# Editing a nanobody against ribosomal protein eS24

The target is eS24, a protein of the small ribosomal subunit, from Methanothermobacter. The site spans a stretch of beta sheet rich in charged side chains, a neighbouring hydrophobic loop and the end of a short helix.

Target sequence: MEIKITDEKENPLLSRTEIKFECLYHGEPTPKILEVKKKLVAMLNSDKDLLVVDALKPYFGEGKAKGYAKLYQDKKALEEIEQKHVIEKNLEEKMETEGEE

Starting nanobody (VHH): QVQLVETGGGLVQPGGSLRLSCTASGFSVSTYAMTWYRQAPGKQRELVAVILAKDDRPNYTDSVRGRFTISRDNTKNMVYLQMNSLKPEDTAVYYCNVDNGYSWGQGTQVTVSS

Predicted complex (target, then binder):
């Protein structure tokens, strides 16, 4: 899967950068939110705990999707501003689990 | 379908007041951060004000702080921008925006002129 960032805009009133991107995945299933998040974190050299992927919208029949992500300035801003359902779909399974399986 | 419709723009003299309304459909204004932007002729669209979903906490760009007030009416599914002490530099098309990355209203023109 390949990601192409198409727009980055600062939003100082919400303490974040708002990122639009395209995700290319010819012949593969639509990527999951967490797969896209991992690549964006690496591409932006950012902190995984400050970046959320809000949406991934496939183009019908094209093997690509457009996406929206937000990179917060700090954890407090993310927690105060971001919607609970967006936070929840961006949660990773942690190596230090909340109870070993 | 998400829709946003701005109303309440008009021509007003310097020092005057206007109240803009944003009518939302297809989502609840109570669950999203809502933002007002404006765009003056020949300029980029700029932030004006935001209102947070969880606690209705507002924030404003410095140029409007103390003069503009953003608010929300969850029963009518509307967001407002009360604009007081208007100046010629506030002349712009004002847009309402919901935090889903893509949805914009069509805008309402505010003109402040003698």
């Amino acid at each position: 899967m390949e990601i192409k960032i198409t727009d980055e805009k600062e939003n100082p009133l919400l303490s974040r950068t708002e990122i639009k991107f395209e995700c290319l995945y010819h012949g593969e299933p639509t990527p999951k939110i967490l797969e896209v998040k991992k690549k964006l974190v690496a591409m932006l050299n950012s902190d995984k705990d400050l970046l959320v992927v809000d949406a991934l919208k496939p183009y019908f029949g094209e093997g690509k999707a457009k996406g929206y992500a937000k990179l917060y300035q700090d954890k407090k801003a993310l927690e105060e501003i971001e919607q609970k359902h967006v936070i929840e779909k961006n949660l990773e399974e942690k190596m230090e689990t909340e109870g070993e399986e | 379908q998400v829709q946003l419709v701005e109303t309440g723009g008009g021509l007003v003299q310097p020092g005057g007041s206007l109240r803009l309304s944003c009518t939302a459909s297809g989502f609840s204004v109570s669950t999203y951060a809502m933002t007002w932007y404006r765009q003056a002729p020949g300029k980029q669209r700029e932030l004006v004000a935001v209102i947070l979903a969880k606690d209705d906490r507002p924030n404003y760009t410095d140029s409007v702080r103390g003069r503009f007030t953003i608010s929300r009416d969850n029963t009518k599914n509307m967001v407002y921008l009360q604009m007081n002490s208007l100046k010629p530099e506030d002349t712009a098309v004002y847009y309402c925006n919901v935090d889903n990355g893509y949805s914009w209203g069509q805008g309402t023109q505010v003109t402040v002129s003698s």

All structures and binding changes here are computed predictions, with no measurement to confirm them. Numbering runs sequentially along each chain and follows no antibody scheme.

Edited residues always belong to the nanobody, and the residues they contact belong to the target. Each candidate is built on and compared with the reference, the best design so far. Its edits carry forward only if it becomes the new reference.

## Asn59Tyr and Tyr102Trp

In CDR2, Asn59 hydrogen-bonds to the backbone of Leu13. In CDR3, Tyr102 lies against Lys57, Lys66 and Tyr68 and bonds to the Gly67 backbone. Asn59Tyr with Tyr102Trp is predicted to improve binding, and this candidate becomes the reference.

Tyr59 rests on Leu13 and Leu14, while Trp102 spreads over Ala55, Lys57, Lys66, Gly67 and Tyr68. Broad rings suit leucines and the hydrocarbon stems of lysines, so the extra packing may outweigh the lost hydrogen bonds. Neither edit can be credited alone.

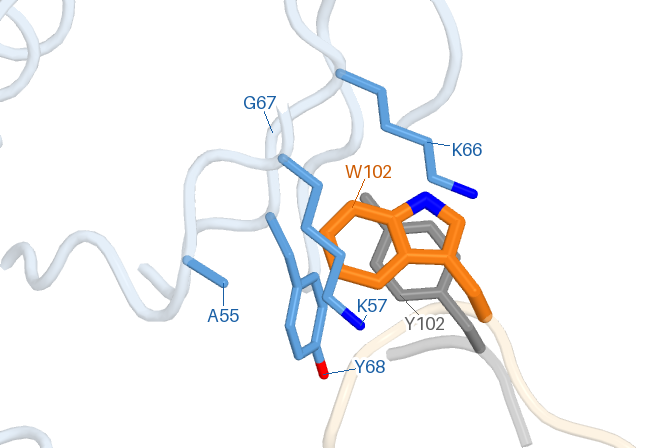
Tyr102Trp beside Lys57, Lys66 and Tyr68, with the old side chain gray, the new one orange and target residues blue. Here and below, any dashes link polar atoms that lie close in one sampled model; the discussion ignores those that don't recur across predictions.

## Thr31Asn and Tyr32His

In CDR1, Thr31 grazes Gln83 and His85, and Tyr32 packs against both. With Thr31Asn and Tyr32His, predicted binding weakens.

Asn31 gains a backbone hydrogen bond to Gln83, but His32 only brushes that residue. Losing the tyrosine's packing may be the cost, despite some new CDR3 contacts with Tyr68 and Lys20.

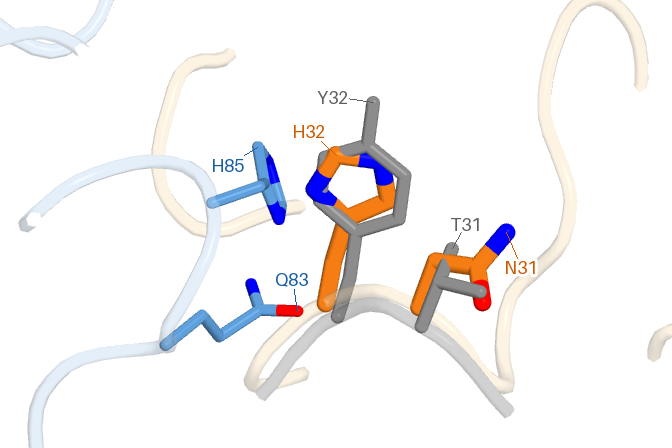
Thr31Asn and Tyr32His beside Gln83 and His85.

## Ala33Tyr and Tyr59Gly

Ala33 in CDR1 bonds to Gln83 through its backbone, and Tyr59 covers Leu13 and Leu14. According to the structural model, Ala33Tyr with Tyr59Gly greatly decreases binding.

No reliable pose emerges. Glycine removes the ring from the leucines and tyrosine may crowd position 33, so either could be responsible.

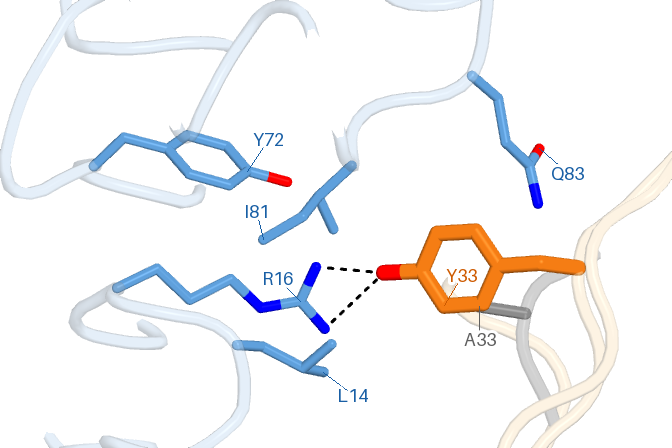
Ala33Tyr near Leu14, Arg16, Ile81 and Gln83.

## Ala33His and Asn100Met

Ala33 has its backbone bond to Gln83, while Asn100 in CDR3 skims Tyr68. For Ala33His with Asn100Met, the prediction is that binding worsens.

His33 adds packing on Gln83 and a bond to the Ile81 backbone, and Met100 reaches Asp54, Ala55 and Tyr68. However, the hydrogen bonds from Asp99 to Tyr68 and from Gly101 to Lys20 disappear, suggesting that the added bulk shifts CDR3.

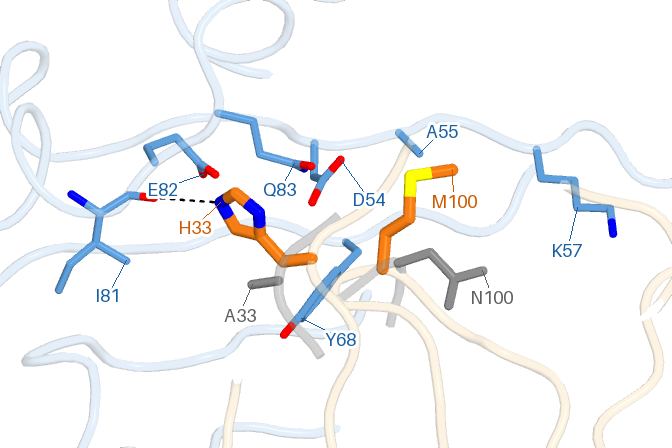
Ala33His and Asn100Met with Asp54, Tyr68, Ile81 and Gln83.

## Asn100Val and Trp102Glu

Asn100 hardly meets Tyr68, whereas Trp102 covers the patch around Lys57, Lys66 and Tyr68. Asn100Val with Trp102Glu is expected to impair binding.

Val100 packs against Tyr68 and Glu102 forms a salt bridge with Lys66, but Gly101 loses its bond to Lys20. An exposed ion pair is likely a poor trade for the tryptophan's broad surface.

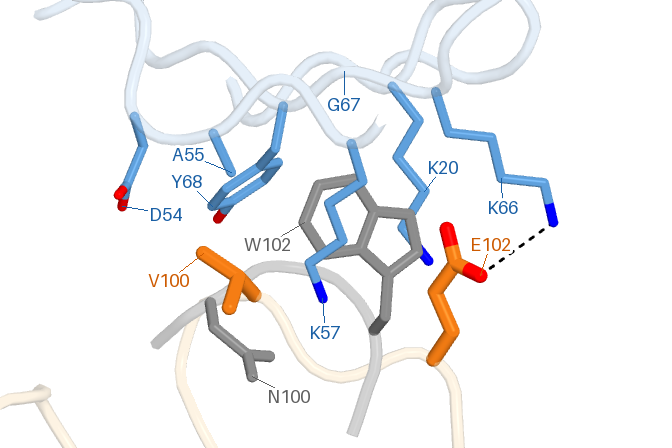
Asn100Val and Trp102Glu with Lys57, Lys66 and Tyr68.

## Arg57Asn and Asp99Gln

The nanobody's Arg57, in CDR2, pairs with Glu80. Asp99 forms salt bridges with Arg16 and Lys70 and hydrogen-bonds to Tyr68, though the acidic Glu18, Asp54 and Glu82 lie close. With Arg57Asn and Asp99Gln, predicted binding weakens sharply.

The model cannot place this candidate with confidence. Both edits remove a paired charge, which plausibly explains the drop without showing which matters more.

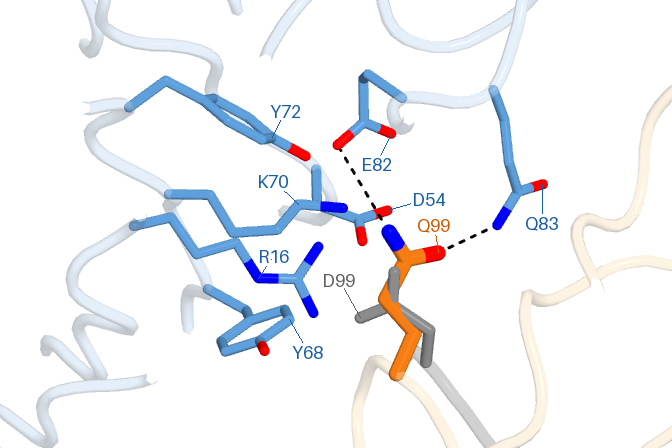
Asp99Gln near Arg16, Tyr68 and Lys70.

## Asn100Ala and Gly101Arg

Asn100 brushes Tyr68, and the Gly101 backbone bonds to Lys20. According to the model, Asn100Ala with Gly101Arg decreases binding.

Arg101 pairs with Asp54 and lies against Tyr68, Ala100 takes over the backbone bond to Lys20, and Asp99 now bonds to Tyr68 through its backbone instead. These contacts look reasonable and do not explain the loss, though the loop may need glycine's flexibility.

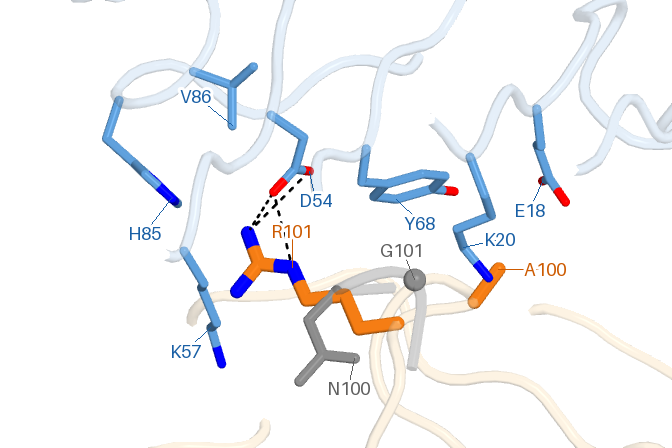
Asn100Ala and Gly101Arg with Lys20, Asp54 and Tyr68.

## Leu52Tyr and Trp102Tyr

Leu52 in CDR2 rests on Ile81, and Trp102 lies across Lys57, Lys66 and Tyr68. For Leu52Tyr with Trp102Tyr, the computed result is much worse binding.

There is no dependable pose. The starting design docks with Tyr102, so suspicion falls more on Tyr52, which may be too large beside Ile81.

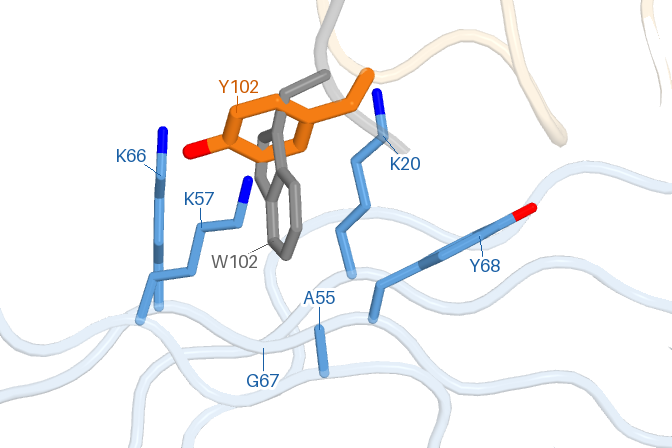
Trp102Tyr, laid onto the reference's pose, with Lys57, Lys66 and Tyr68.

## Thr31Leu and Asn100Gly

Both old residues are marginal, with Thr31 grazing Gln83 and His85 and Asn100 grazing Tyr68. Thr31Leu with Asn100Gly is predicted to improve binding, making this the new reference.

The Leu31 backbone bonds to Gln83, and Gly100 still only skims Tyr68. Elsewhere, Lys54 gains a bond to the Glu82 backbone and Trp102 reaches Lys20. The loops may be settling more comfortably, though the two edits' shares are unknown.

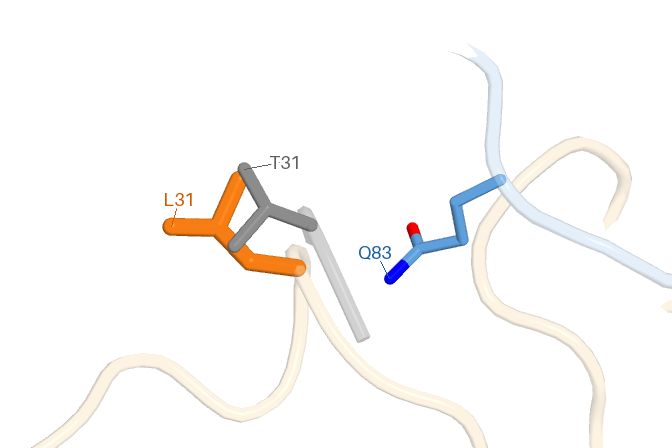
Thr31Leu beside Gln83.

## Leu52Gly and Tyr59Trp

Leu52 sits against Ile81, and Tyr59 against Leu14. With Leu52Gly and Tyr59Trp, predicted binding weakens drastically.

No convincing complex forms in the model. Glycine would leave Ile81 uncovered, while tryptophan may not fit against the leucine loop.

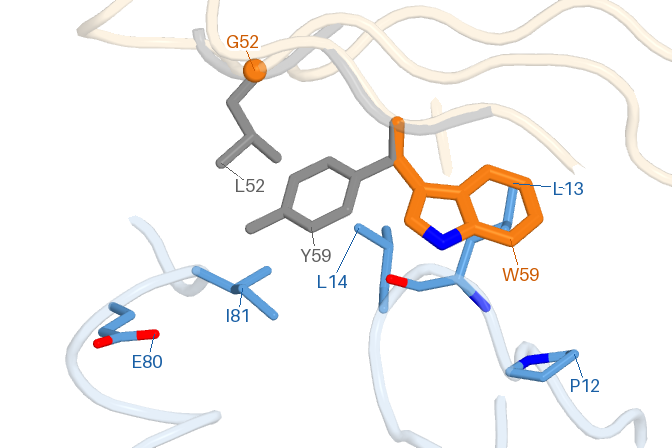
Leu52Gly and Tyr59Trp, laid onto the reference's pose, with Leu13, Leu14 and Ile81.

## Arg57Gly

In the current reference, Arg57 makes only glancing contact with Glu80. According to the model, Arg57Gly decreases binding.

Gly57 has no consistent partner, and Lys54 loses its bond to the Glu82 backbone. The arginine may help by holding CDR2 in shape or by attracting the acidic helix.

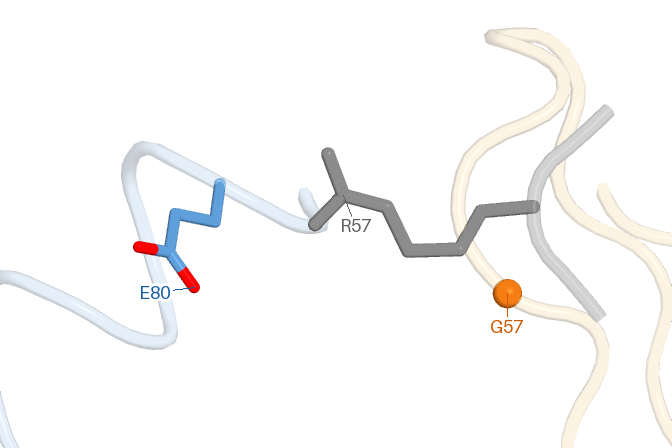
Arg57Gly beside Glu80.

## Gly100Lys

Gly100 sits at the edge of Tyr68. For Gly100Lys, binding is predicted to worsen.

Lys100 brushes Asp54 without forming a salt bridge. It probably gives up glycine's backbone freedom for little return.

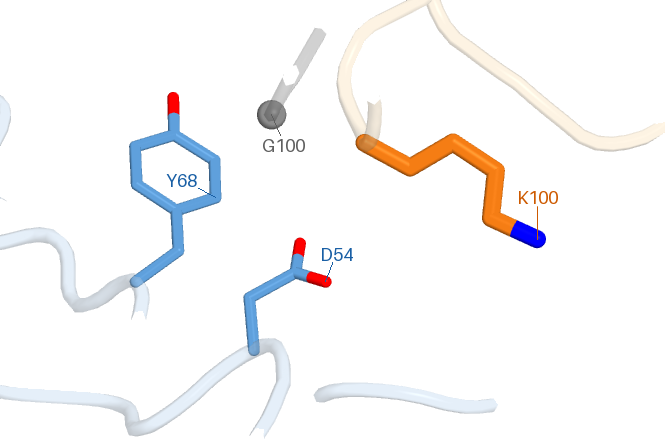
Gly100Lys with Asp54 and Tyr68.

## Tyr59Trp and Gly100Tyr

Tyr59 leans on Leu14, and Gly100 lightly touches Tyr68. Tyr59Trp with Gly100Tyr is expected to impair binding severely.

The pose is too uncertain to read. Both edits add bulk, and both candidates with Trp59 lose their pose, though that edit is never tested alone.

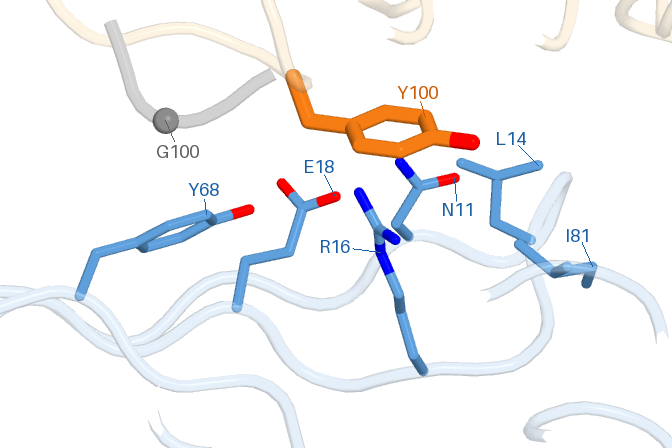
Gly100Tyr, laid onto the reference's pose, near Arg16, Glu18 and Tyr68.

## Lys54Tyr and Gly100Met

Lys54 in CDR2 hydrogen-bonds to the backbone of Glu79, Glu80 and Glu82, while Gly100 skims Tyr68. With Lys54Tyr and Gly100Met, predicted binding falls steeply.

The model finds no trustworthy placement. The earlier Met100 candidate keeps a pose, so losing the lysine may be the larger problem, since an amine suits the exposed carbonyls at a helix end.

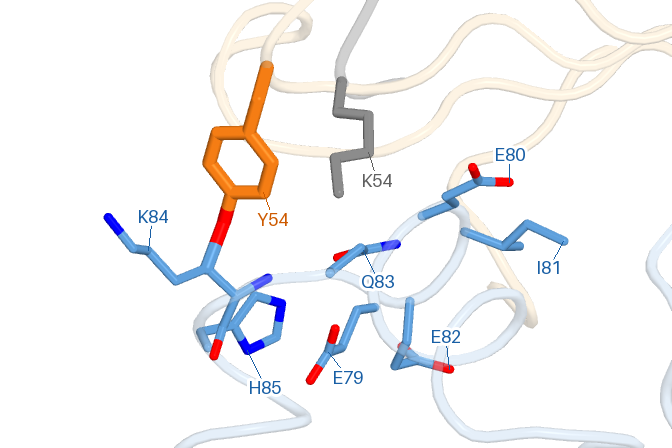
Lys54Tyr beside Glu79, Glu80 and Glu82.

## Tyr32Arg

Tyr32 by now only grazes Gln83. According to the model, Tyr32Arg greatly increases binding, and it joins the reference.

Arg32 forms a salt bridge with the target's Asp54, despite the like charge of Lys70 nearby. This single edit replaces a marginal contact with an ion pair, the likely source of the gain. It may also offset the repulsion between that aspartate and the nanobody's Asp99.

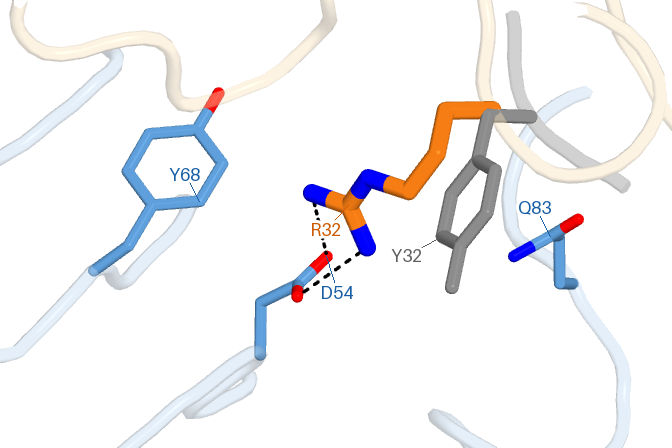
Tyr32Arg with Asp54, Tyr68 and Gln83.

## Lys54Arg

Lys54 bonds to the backbone of Glu79, Glu80 and Glu82. For Lys54Arg, predicted binding holds about steady, and the reference keeps its lysine.

Arg54 retains the bonds to Glu79 and Glu82 and packs against Glu80. Either long, positive hydrogen-bond donor seems to serve.

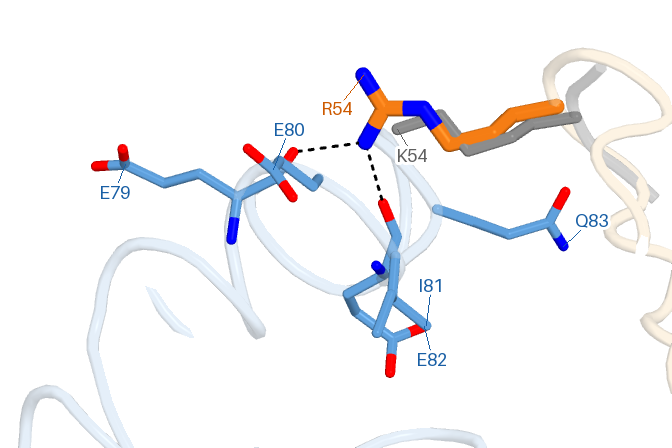
Lys54Arg beside Glu79, Glu80 and Glu82.

## Leu31Glu and Asp99Glu

Leu31 now just brushes Gln83. Asp99 bridges Arg16 and Lys70, and both bonds to and packs against Tyr68. Leu31Glu with Asp99Glu is predicted to impair binding.

Glu31 remains marginal. Glu99 keeps the salt bridges but loses the hydrogen bond to Tyr68, and Trp102 slips off Lys57 and Tyr68. The longer acid may push CDR3 out of position, although Glu31 could contribute.

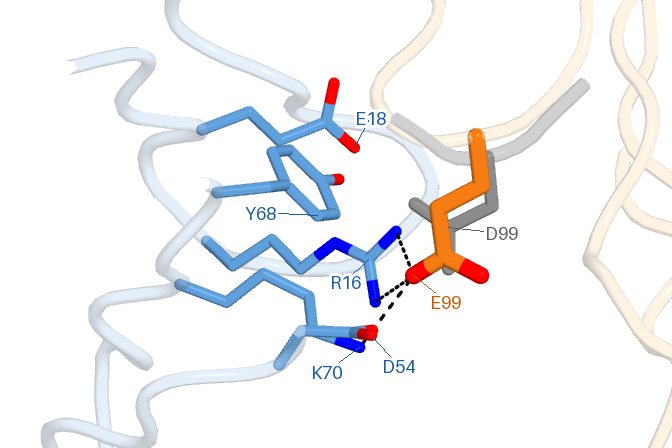
Asp99Glu with Arg16, Tyr68 and Lys70.

## Leu52Val and Lys54His

Leu52 covers Ile81, and Lys54 holds the backbone at the helix end. With Leu52Val and Lys54His, modelled binding weakens.

Val52 only grazes Leu14 and Ile81, and His54 brushes Glu80 without the lysine's hydrogen bonds. Both side chains appear too short for their jobs.

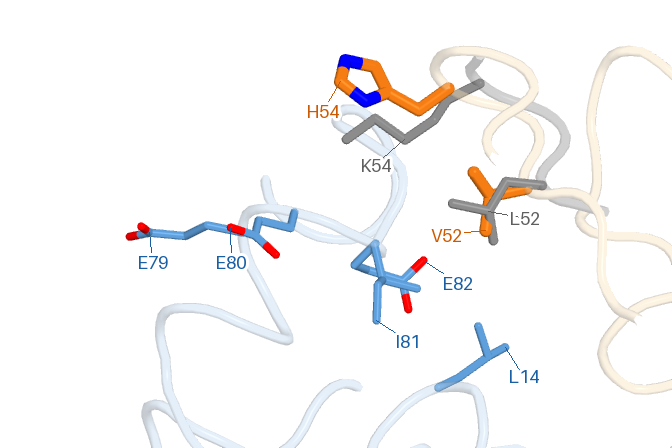
Leu52Val and Lys54His with Leu14, Glu80 and Ile81.

## The best design and what eS24 wants

The best design is the Tyr32Arg candidate, which also carries Thr31Leu, Asn59Tyr, Asn100Gly and Tyr102Trp. It is predicted to bind far better than the start, with a confidently modelled interface.

Final sequence: QVQLVETGGGLVQPGGSLRLSCTASGFSVSLRAMTWYRQAPGKQRELVAVILAKDDRPYYTDSVRGRFTISRDNTKNMVYLQMNSLKPEDTAVYYCNVDGGWSWGQGTQVTVSS

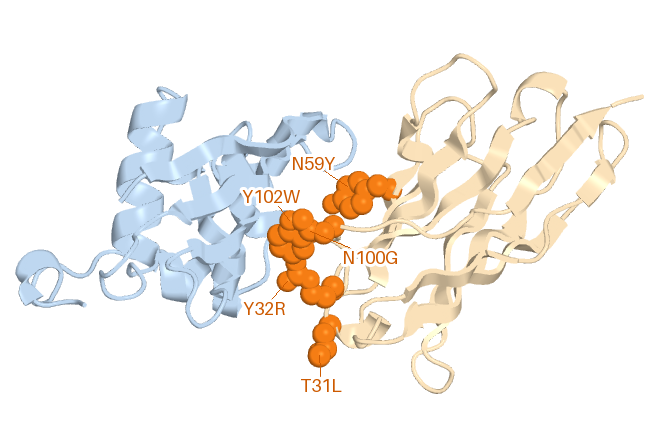
The final complex, with the target pale blue, the nanobody pale orange and side chains that differ from the start as orange spheres.

On the sheet, the predictions favor well-placed charges: arginine at nanobody position 32 for the target's Asp54, and aspartate at 99 for Arg16, Lys70 and Tyr68. They also favor tryptophan at 102, spread over Tyr68 and the surrounding lysines, with glycines at 100 and 101.

The target's leucine loop is best met by hydrophobic surface, supplied by Tyr59, Val50 and the framework's Leu47 and Thr61. At the helix, the predictions favor leucine at 52 against Ile81, lysine or arginine at 54 for the backbone carbonyls, and keeping Arg57.

They argue against bulk at 33 or 100, resizing the side chains at 52 and 59, and neutralizing or lengthening Asp99, although most of that evidence comes from paired edits. A new salt bridge is not enough by itself: the candidates with Glu102 and Arg101 each gain one and are still predicted to bind worse.